# A minibinder across the loops of a DUF35 protein

The surface covered by this binder is made mostly of loops. One presents a phenylalanine beside an arginine, another carries prolines and a second arginine, and a third offers a patch of alanine and phenylalanine. The target is a DUF35 domain-containing protein from Burkholderiales, and the sequence shown may be just one domain of it.

Target: MTANDGETQEWQKCAHCGRAIPAMPRYPRAICDVCCALLTDASGRRVAFVNEDAFGGLTGFYVGTEPPEPYLLHECFIGAAVFHAQEGRFGGVVVQADLP

Starting binder, 67 residues: QFFYNNQGDPRMDAVRFIIKVLRYIEEGEEFDEDDLKEIKMFIRYLKRRGFRFPRRVLRKLYRVLTQ

Modelled complex:
């Protein structure tokens, strides 16, 4: 066990579906992994985002393409809802809903 | 897979996290309250995924969290 095992997990809601996710004050409009699996480009093609390498970076691609077809935008969609993908400050991929 | 990285490999998530935090520490970066919460969340997430932090890395992380 570590020194912080007694701390309470803080929660926030996925900005698209309302599912509980760990609190991320820097990313108040973050969406959950289930919603991330629904992301598309503007035309409805499924897209996904990953870190470029061990040092970070953000890379998007069209799901199911072989070889992976790059998706060069960070803007993405679920139907009419708009989101923006970014690299987290400490690594990882964070997708946030745009403000209305 | 979820909110930070859904590649399914917690070791790569851990490497990125450790490299970034240690670099920030070496560069004298200031961590605000939101950064500290995010660091705590990452440590908890990676431990939950089975990653074991090297002792000296974990010690540095906890020094940051207790400042």
């Amino acid at each position: 066990m570590t020194a912080n095992d007694g701390e309470t997990q803080e929660w926030q809601k996925c900005a698209h579906c309302g599912r509980a996710i760990p609190a991320m004050p820097r990313y108040p409009r973050a969406i959950c992994d289930v919603c991330c699996a629904l992301l598309t480009d503007a035309s409805g093609r499924r897209v996904a985002f990953v870190n470029e390498d061990a040092f970070g970076g953000l890379t998007g691609f069209y799901v199911g393409t072989e070889p992976p077809e790059p998706y060069l935008l960070h803007e993405c969609f679920i139907g009419a809802a708009v989101f923006h993908a970014q690299e987290g400050r400490f690594g990882g991929v964070v997708v946030q809903a745009d403000l209305p | 897979q979820f909110f930070y990285n859904n590649q399914g490999d917690p070791r790569m998530d851990a490497v990125r996290f450790i490299i970034k935090v240690l670099r920030y520490i070496e560069e004298g970066e200031e961590f605000d309250e939101d950064d500290l919460k995010e660091i705590k969340m990452f440590i908890r997430y990676l431990k939950r995924r089975g990653f074991r932090f090297p002792r000296r890395v974990l010690r540095k992380l906890y020094r940051v969290l207790t400042q």

All structures and effects on binding here are computed, and none is measured.

At the start, the binder's first two helices surround target Phe90, while its acidic side chains pair with target Arg26 and Arg89. Each design applies its edits to the incumbent, the best binder so far. Edits always refer to binder positions.

## Around target Phe90 and the neighbouring loops

Design 1 is N6R+Q7D+E38A, and it is predicted to match the incumbent in affinity. Binder Ala38 still touches target Phe90, as the glutamate does. In the binder's opening loop, Arg6 rests against target Val50, while Asp7 makes no lasting contact. The binder settles differently and loses the salt bridge from its Arg44 to target Glu7. These changes may offset one another, and the starting binder stays in place.

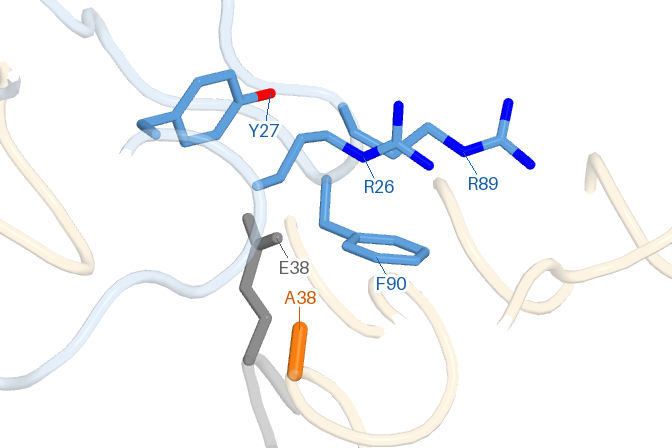
E38A near target Arg26, Tyr27, Arg89 and Phe90, with the old side chain gray, the new one orange and target residues blue. The close-ups each come from a single predicted structure, whose polar contacts are dashed; the discussion ignores those that don't recur across predictions.

Design 2, Q7I+F31Y+F42Y, has a looser predicted hold than the incumbent. The model cannot place it reliably, so its contacts are unknown. In the incumbent, binder Gln7 only grazes the target, whereas Phe31 and Phe42 both lie against target Phe90. Adding hydroxyl groups to this nonpolar cluster could be costly if they find no hydrogen-bond partners.

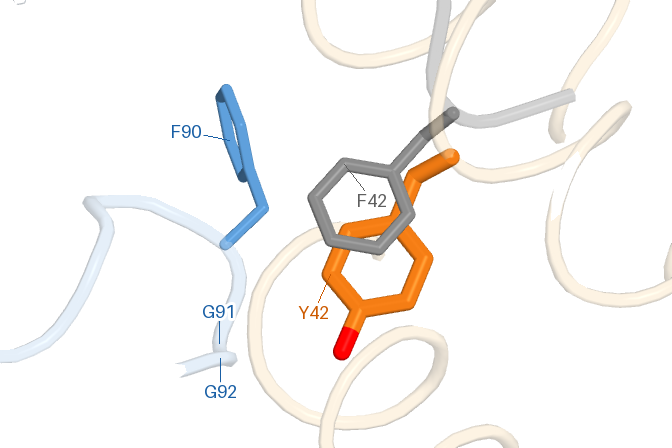
F42Y beside target Phe90, Gly91 and Gly92.

Design 3 makes Q7M+D35S and is expected to grip more loosely than the incumbent. Binder Asp35, on helix 2, forms salt bridges with target Arg26 and Arg89. Serine keeps hydrogen bonds to both but has no charge, and the bridge from binder Asp32 to target Arg26 also disappears. Binder Met7 remains peripheral, so weaker charge pairing is the likelier explanation.

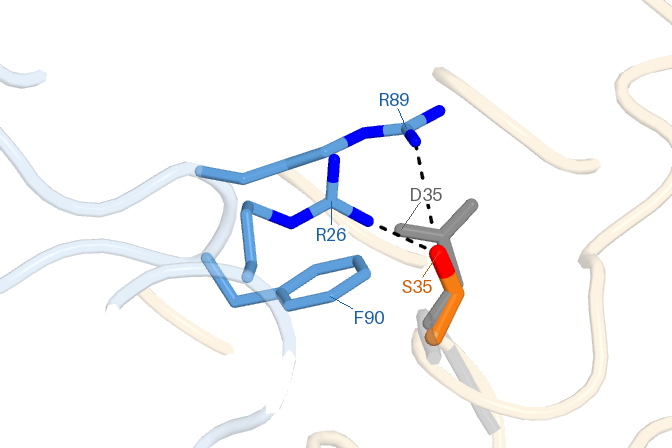
D35S with target Arg26, Arg89 and Phe90.

With R16S+R23K in design 4, predicted binding declines, and no dependable complex emerges. The incumbent's Arg16 reaches from helix 1 to target Asn51 and Ala54 and hydrogen-bonds to the backbone of target Asp53. Serine is probably too short to cover this patch. Binder Arg23 only brushes target Phe55, though its replacement may also contribute.

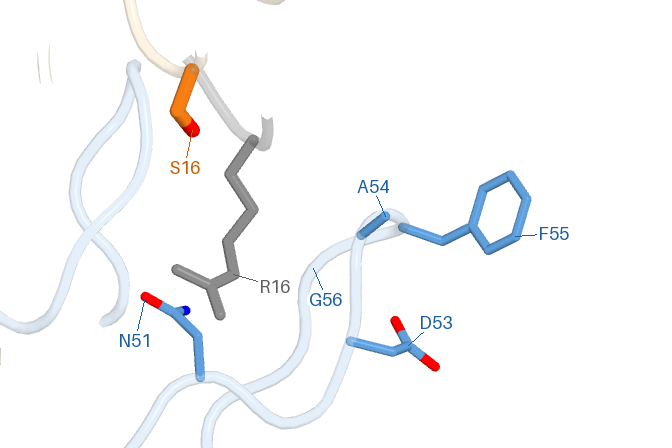
R16S facing target Asn51, Asp53, Ala54 and Phe55.

## Helix 2 and the target's proline-bearing stretch

Following Q7Y+K37I+M41R, design 5 is predicted to bind about as strongly as the incumbent. Binder position 37 trades a salt bridge with target Glu10 for nonpolar contact with target Pro25. Binder Arg41 keeps the methionine's contact with target Pro22 and adds a hydrogen bond to the backbone of target Ala23, while binder Tyr7 meets target Asp33. The exchanges appear to balance, and none is carried forward.

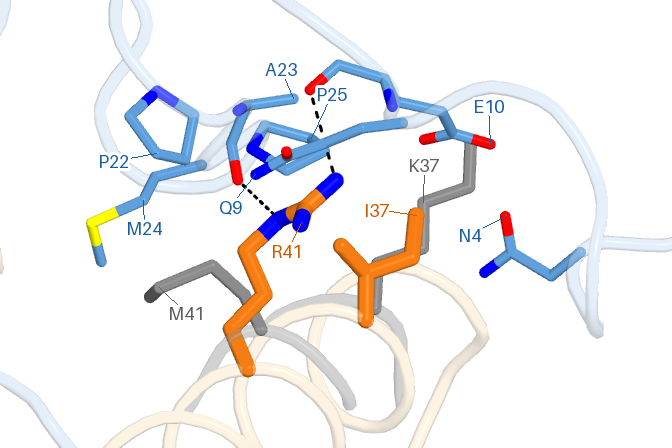
M41R and K37I near target Glu10, Pro22, Ala23 and Pro25.

Design 6, E30L+D35A+E38R, shows a large predicted loss in affinity, and its placement is uncertain. It strips three acidic side chains from the binder, including Asp35, the partner of target Arg26 and Arg89. It also puts a positive charge at binder position 38, close to those arginines. Lost attraction and added repulsion are a plausible explanation.

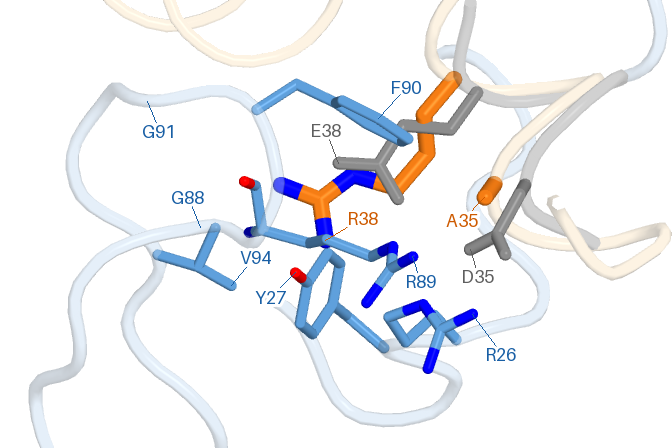
E38R and D35A, laid onto the earlier design's pose, near target Arg26, Tyr27, Arg89 and Phe90.

Judged against the incumbent, design 7, V21L+D34Y, has a firmer predicted hold. Binder Asp34 touches only target Pro25, while tyrosine lies against both Pro25 and Arg26. A ring may suit the proline and the arginine's hydrocarbon stem better than a short acid does. Binder Leu21 has less contact with target Phe90 than valine has, so any benefit from it is unexplained. Both edits enter the incumbent.

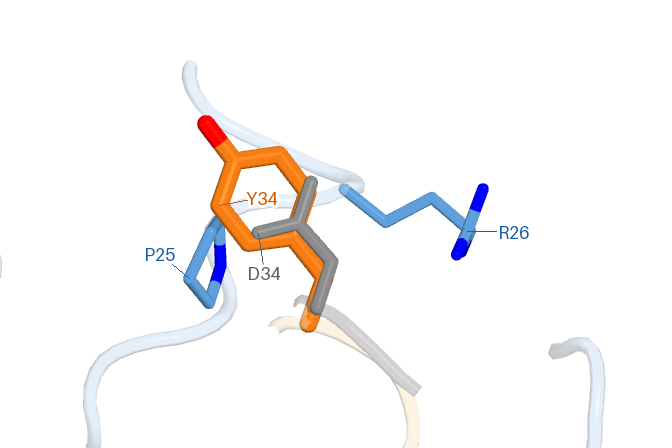
D34Y against target Pro25 and Arg26.

Once M12D+E38G is made, design 8 is expected to grip more loosely than the incumbent. Binder Met12 covers target Ala54 and binder Glu38 touches target Phe90, but neither replacement keeps its contact. The binder moves, and its Arg16 and Phe42 also part from those respective target residues. Aspartate is a poor partner for a methyl group, and glycine may weaken helix 2 in a way that alanine in design 1 would not.

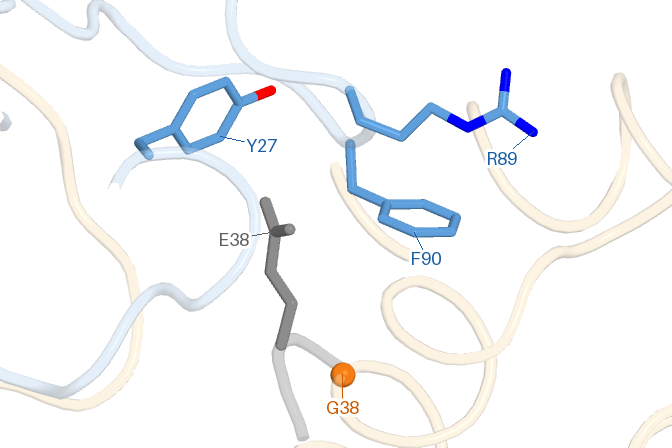
E38G near target Tyr27, Arg89 and Phe90.

When L36I+K37I+I39F is introduced in design 9, predicted binding improves. Binder Ile37 keeps contact with target Pro25 and gives up the bridge to target Glu10. Binder Ile36 and Phe39 have no persistent target partner, and positions 39 and 42 both leave target Phe90. Elsewhere, binder Phe3, Tyr4 and Arg16 gain contacts with target Val94, Gly91 and Gly56, respectively. Repacking within the binder may explain this, especially as K37I brings no net gain in design 5. All three edits are carried forward.

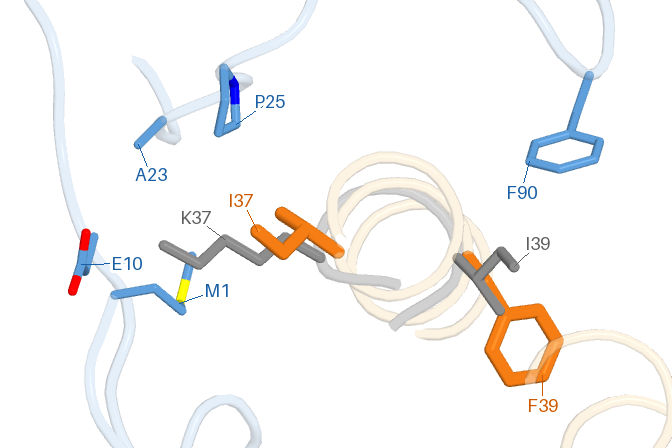
K37I and I39F with target Glu10, Ala23, Pro25 and Phe90.

## The loops flanking helix 1

Following Y24W+E30Q+Y34V, design 10 is predicted to bind more weakly than the incumbent. Binder Trp24 still lies against target Arg89 and Phe90, but the tyrosine's hydrogen bond to the Arg89 backbone is gone. Binder Gln30 loses a faint contact with the same arginine, while Val34 retains target Pro25 and Arg26. The missing hydrogen bond is a reasonable suspect, although contacts from the binder's opening loop are lost too.

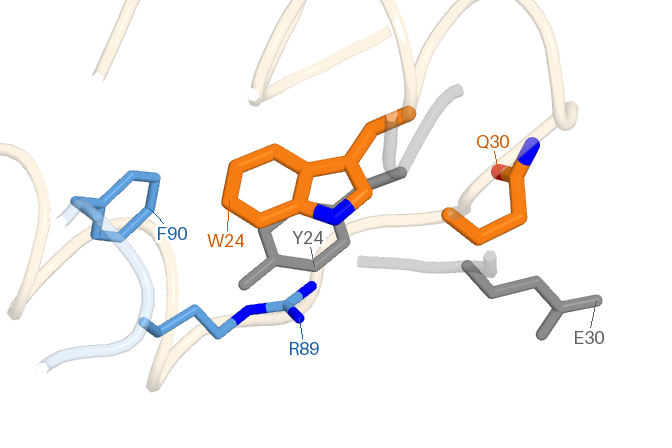
Y24W and E30Q beside target Arg89 and Phe90.

After F2Y+E29K+L65Y, design 11 shows a large predicted drop in affinity, with no trustworthy placement on the target. In the incumbent, binder Glu29 pairs with target Arg89, so lysine would turn attraction into repulsion. The other edits add hydroxyls where binder Phe2 meets target Pro22 and binder Leu65 skims target Phe90. Their shares of the loss cannot be separated.

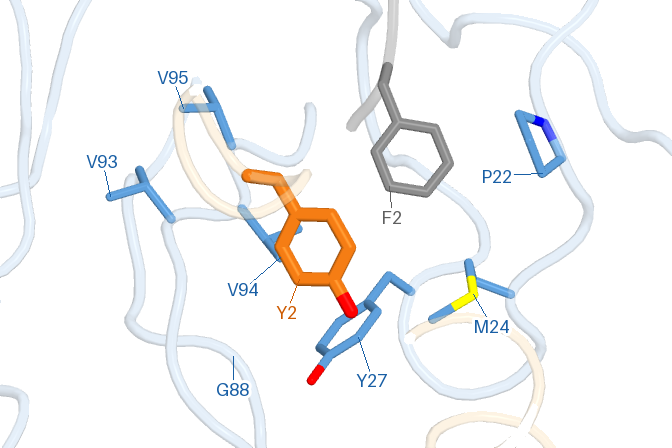
F2Y, laid onto the earlier design's pose, near target Pro22, Met24, Tyr27 and Val94.

The modelled hold of design 12, N5L+D32A, is looser than the incumbent's. Binder Asn5 hydrogen-bonds to the backbone of target Phe49, which a leucine side chain cannot do. Binder Ala32 likewise cannot keep the aspartate's salt bridge to target Arg26. Neither nonpolar replacement finds a substantial contact in return, which may account for the loss.

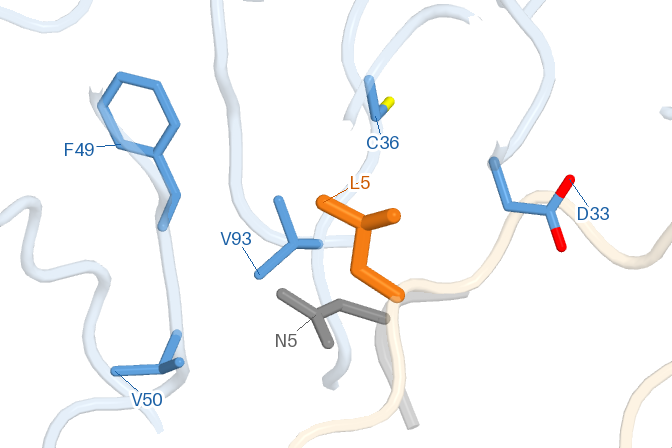
N5L near target Cys36, Phe49, Val50 and Val93.

## Helix 1 between target Phe55 and Phe90

Once R16L+Y34V+M41V is made, design 13 is predicted to grip far more tightly than the incumbent. Binder Leu16 gives up the arginine's hydrogen bonds and its contact with target Ala54. It stays against target Asn51, Gly56 and Gly91 and adds Phe55. A compact hydrophobe may fit this patch without the cost of burying a charge.

The binder's new valines keep their predecessors' partners: target Pro25 and Arg26 for position 34, and target Pro22 and Met24 for position 41. The gain comes despite losing the Asn5 and Asp32 interactions also lost in design 12, so neither is indispensable. R16L changes the contacts most visibly, but the credit belongs to all three edits, which join the incumbent.

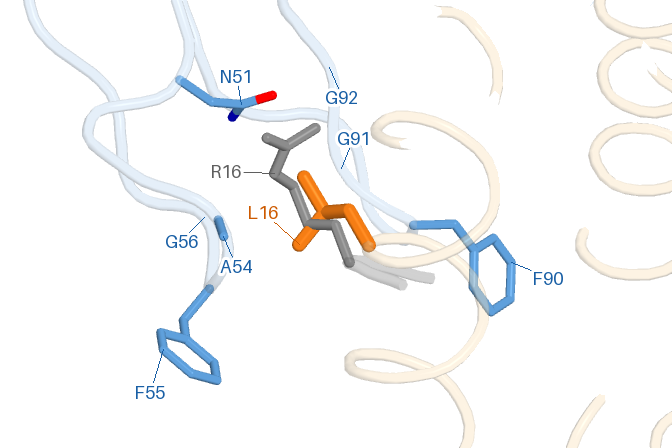
R16L among target Asn51, Phe55, Gly56 and Gly91.

With K20R+D35E+V41G in design 14, predicted binding declines sharply. Binder Arg20 keeps the bridge to target Glu87 and adds hydrogen bonds to the backbone of target Gly88 and Arg89. Binder Glu35 still pairs with both target arginines. However, binder Gly41 loses target Met24 and nearly loses Pro22, the binder sits differently, and its Glu38 leaves target Tyr27. Preserved charges apparently cannot compensate for altered reach and lost nonpolar contact.

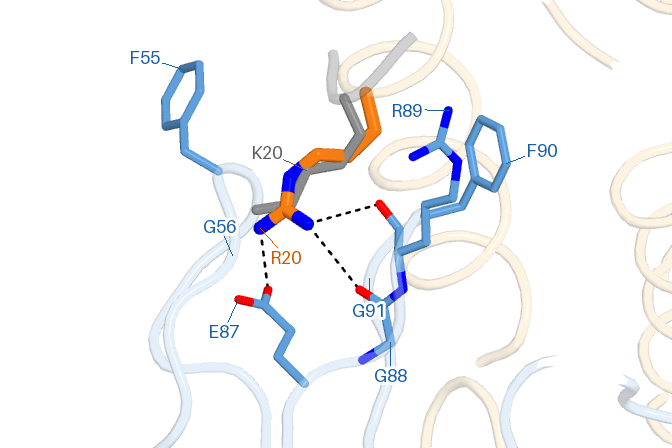
K20R near target Glu87, Gly88, Arg89 and Phe90.

Following F3L+L16K+E38Y, design 15 is expected to bind much more weakly. Binder Lys16 hydrogen-bonds to target Asn51 but leaves target Phe55, Gly56 and Gly91. In this incumbent, binder Glu38 pairs with target Arg26 and hydrogen-bonds to target Tyr27, whereas tyrosine keeps only the contact with target Phe90. Binder Leu3 loses a marginal contact, and the whole binder shifts. The loss plausibly reflects a poorer fit on both helices.

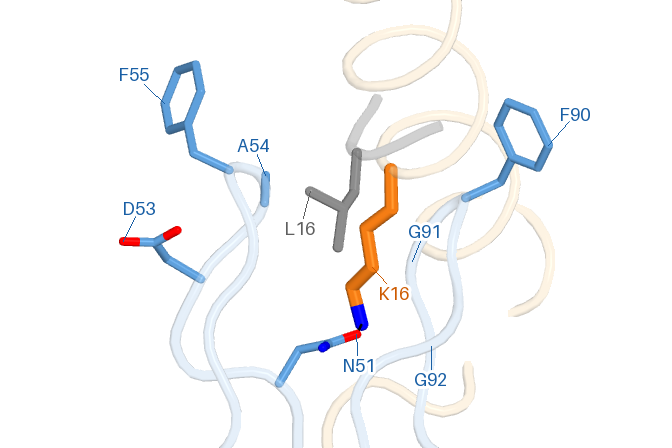
L16K near target Asn51, Ala54, Phe55 and Gly91.

## The rim of the interface and the target's Arg89 loop

After E30L+R44E+L65K, design 16 shows a large predicted loss against the incumbent. Binder Arg44 lies along target Gln9 and hydrogen-bonds to it. Glutamate loses that contact and may be repelled by nearby target Glu7. Binder Leu30 and Lys65 lose only light contacts with target Arg89 and Phe90, respectively. The lysine could also disturb the binder's own packing, as the lost contacts alone hardly explain so large a drop.

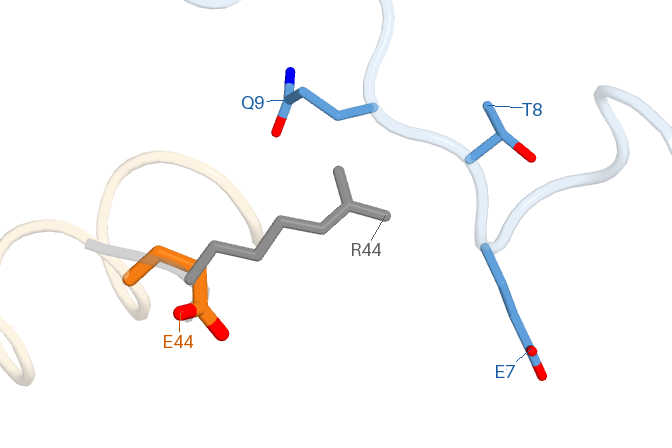
R44E beside target Glu7, Thr8 and Gln9.

Judged against the incumbent, design 17, F3Y+K20I, has a looser predicted hold. Binder Ile20 still touches target Phe90 but cannot replace the lysine's salt bridge to target Glu87, and binder Leu16 loses target Gly56. Binder Tyr3, like the phenylalanine, only skirts the strand around target Val93. The missing charge pair is the more evident cause.

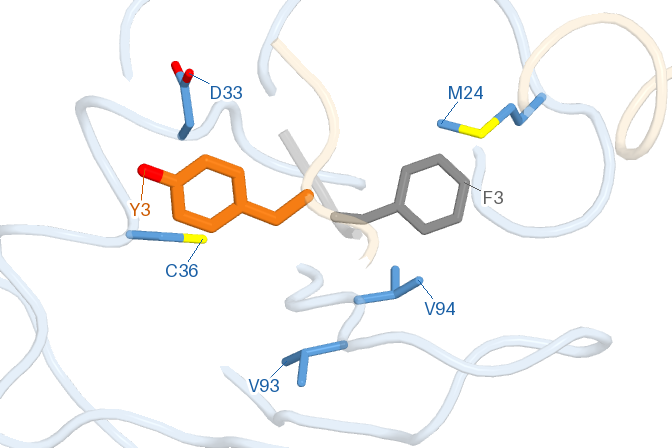
F3Y near target Met24, Val93 and Val94.

Once F31E+L65F is made, design 18 is modelled to grip far more loosely than the incumbent. Binder Glu31 abandons target Phe90, although binder Phe65 now reaches that ring. Binder Tyr24 loses its hydrogen bond to the target Arg89 backbone, and binder Asp35 loses contact with target Phe90. Binder Glu27 and Glu38 gain interactions with target Arg89, but these apparently cannot offset a charge placed in the nonpolar cluster.

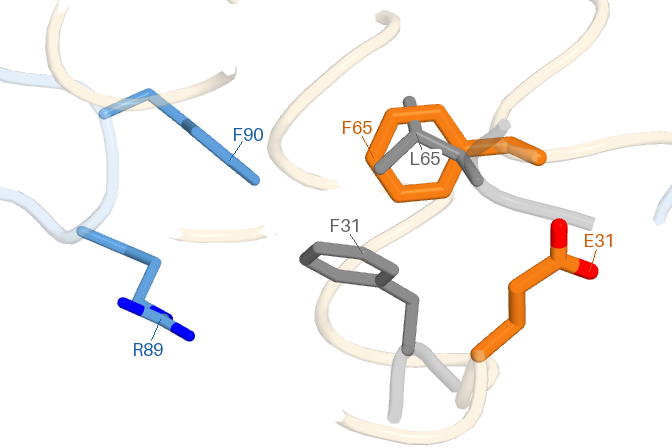
L65F and F31E around target Arg89 and Phe90.

When N5S+L16R+Y24R is introduced in design 19, predicted binding declines. Restoring binder Arg16 recovers its hydrogen bonds but gives up target Phe55. Binder Arg24 keeps the hydrogen bond to the target Arg89 backbone, yet loses target Phe90 and brings like charges together. Binder position 5 has no lasting contact either way. The result fits a preference for Leu16 and Tyr24 without separating their effects.

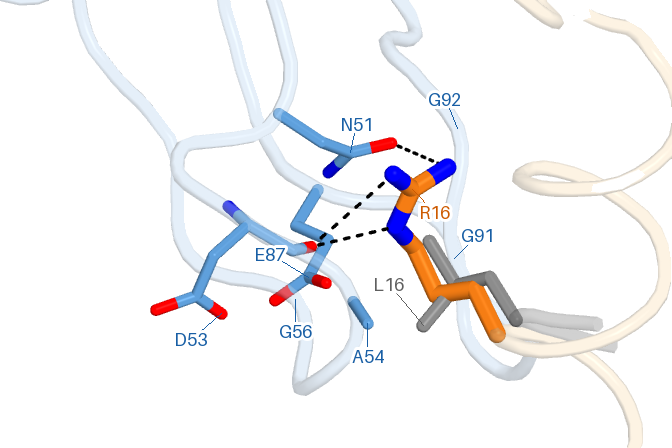
L16R near target Asn51, Asp53, Ala54, Gly56 and Gly91.

## What this surface asks of a binder

The best binder overall is design 13, which carries R16L+V21L+D34V+L36I+K37I+I39F+M41V relative to the start. It is predicted to bind far better than the starting binder, and its interface is modelled with confidence.

Final binder: QFFYNNQGDPRMDAVLFIIKLLRYIEEGEEFDEVDIIEFKVFIRYLKRRGFRFPRRVLRKLYRVLTQ

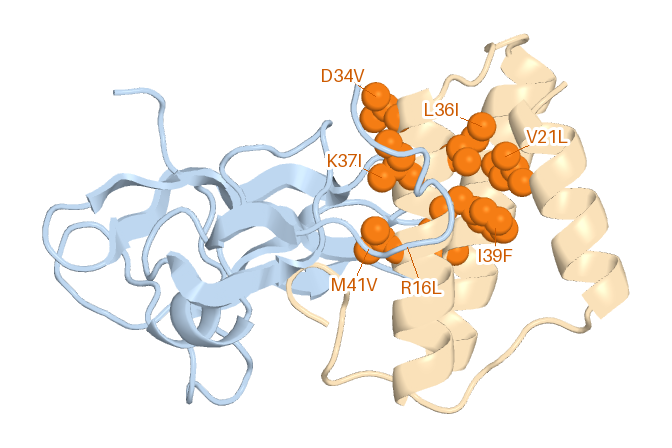
The whole final complex, with the target pale blue, the binder pale orange and side chains that differ from the start as orange spheres.

Every design combines edits, so the preferences at single positions are inferences. The predictions favor an aromatic enclosure for target Phe90, built from binder Phe17, Tyr24 and Phe31, with Tyr24 also hydrogen-bonding to the target Arg89 backbone. They favor leucine at binder position 16, joining Ile19 against target Phe55. Along helix 2, binder Val34, Ile37 and Val41 provide compact nonpolar cover for target Pro22, Met24 and Pro25.

Around these patches, the predictions favor complementary polar groups. Binder Asp35 pairs with target Arg26 and Arg89, supported by binder Glu38 and Glu29, respectively. Binder Lys20 meets target Glu87, and binder Arg44 meets target Gln9.

They disfavor positive charge at binder positions 24, 29 and 38 near the target's arginines, negative charge at 31 or 44, and glycine in helix 2. A small polar or long charged residue at binder position 16 also looks less suitable than leucine, even when it offers extra hydrogen bonds.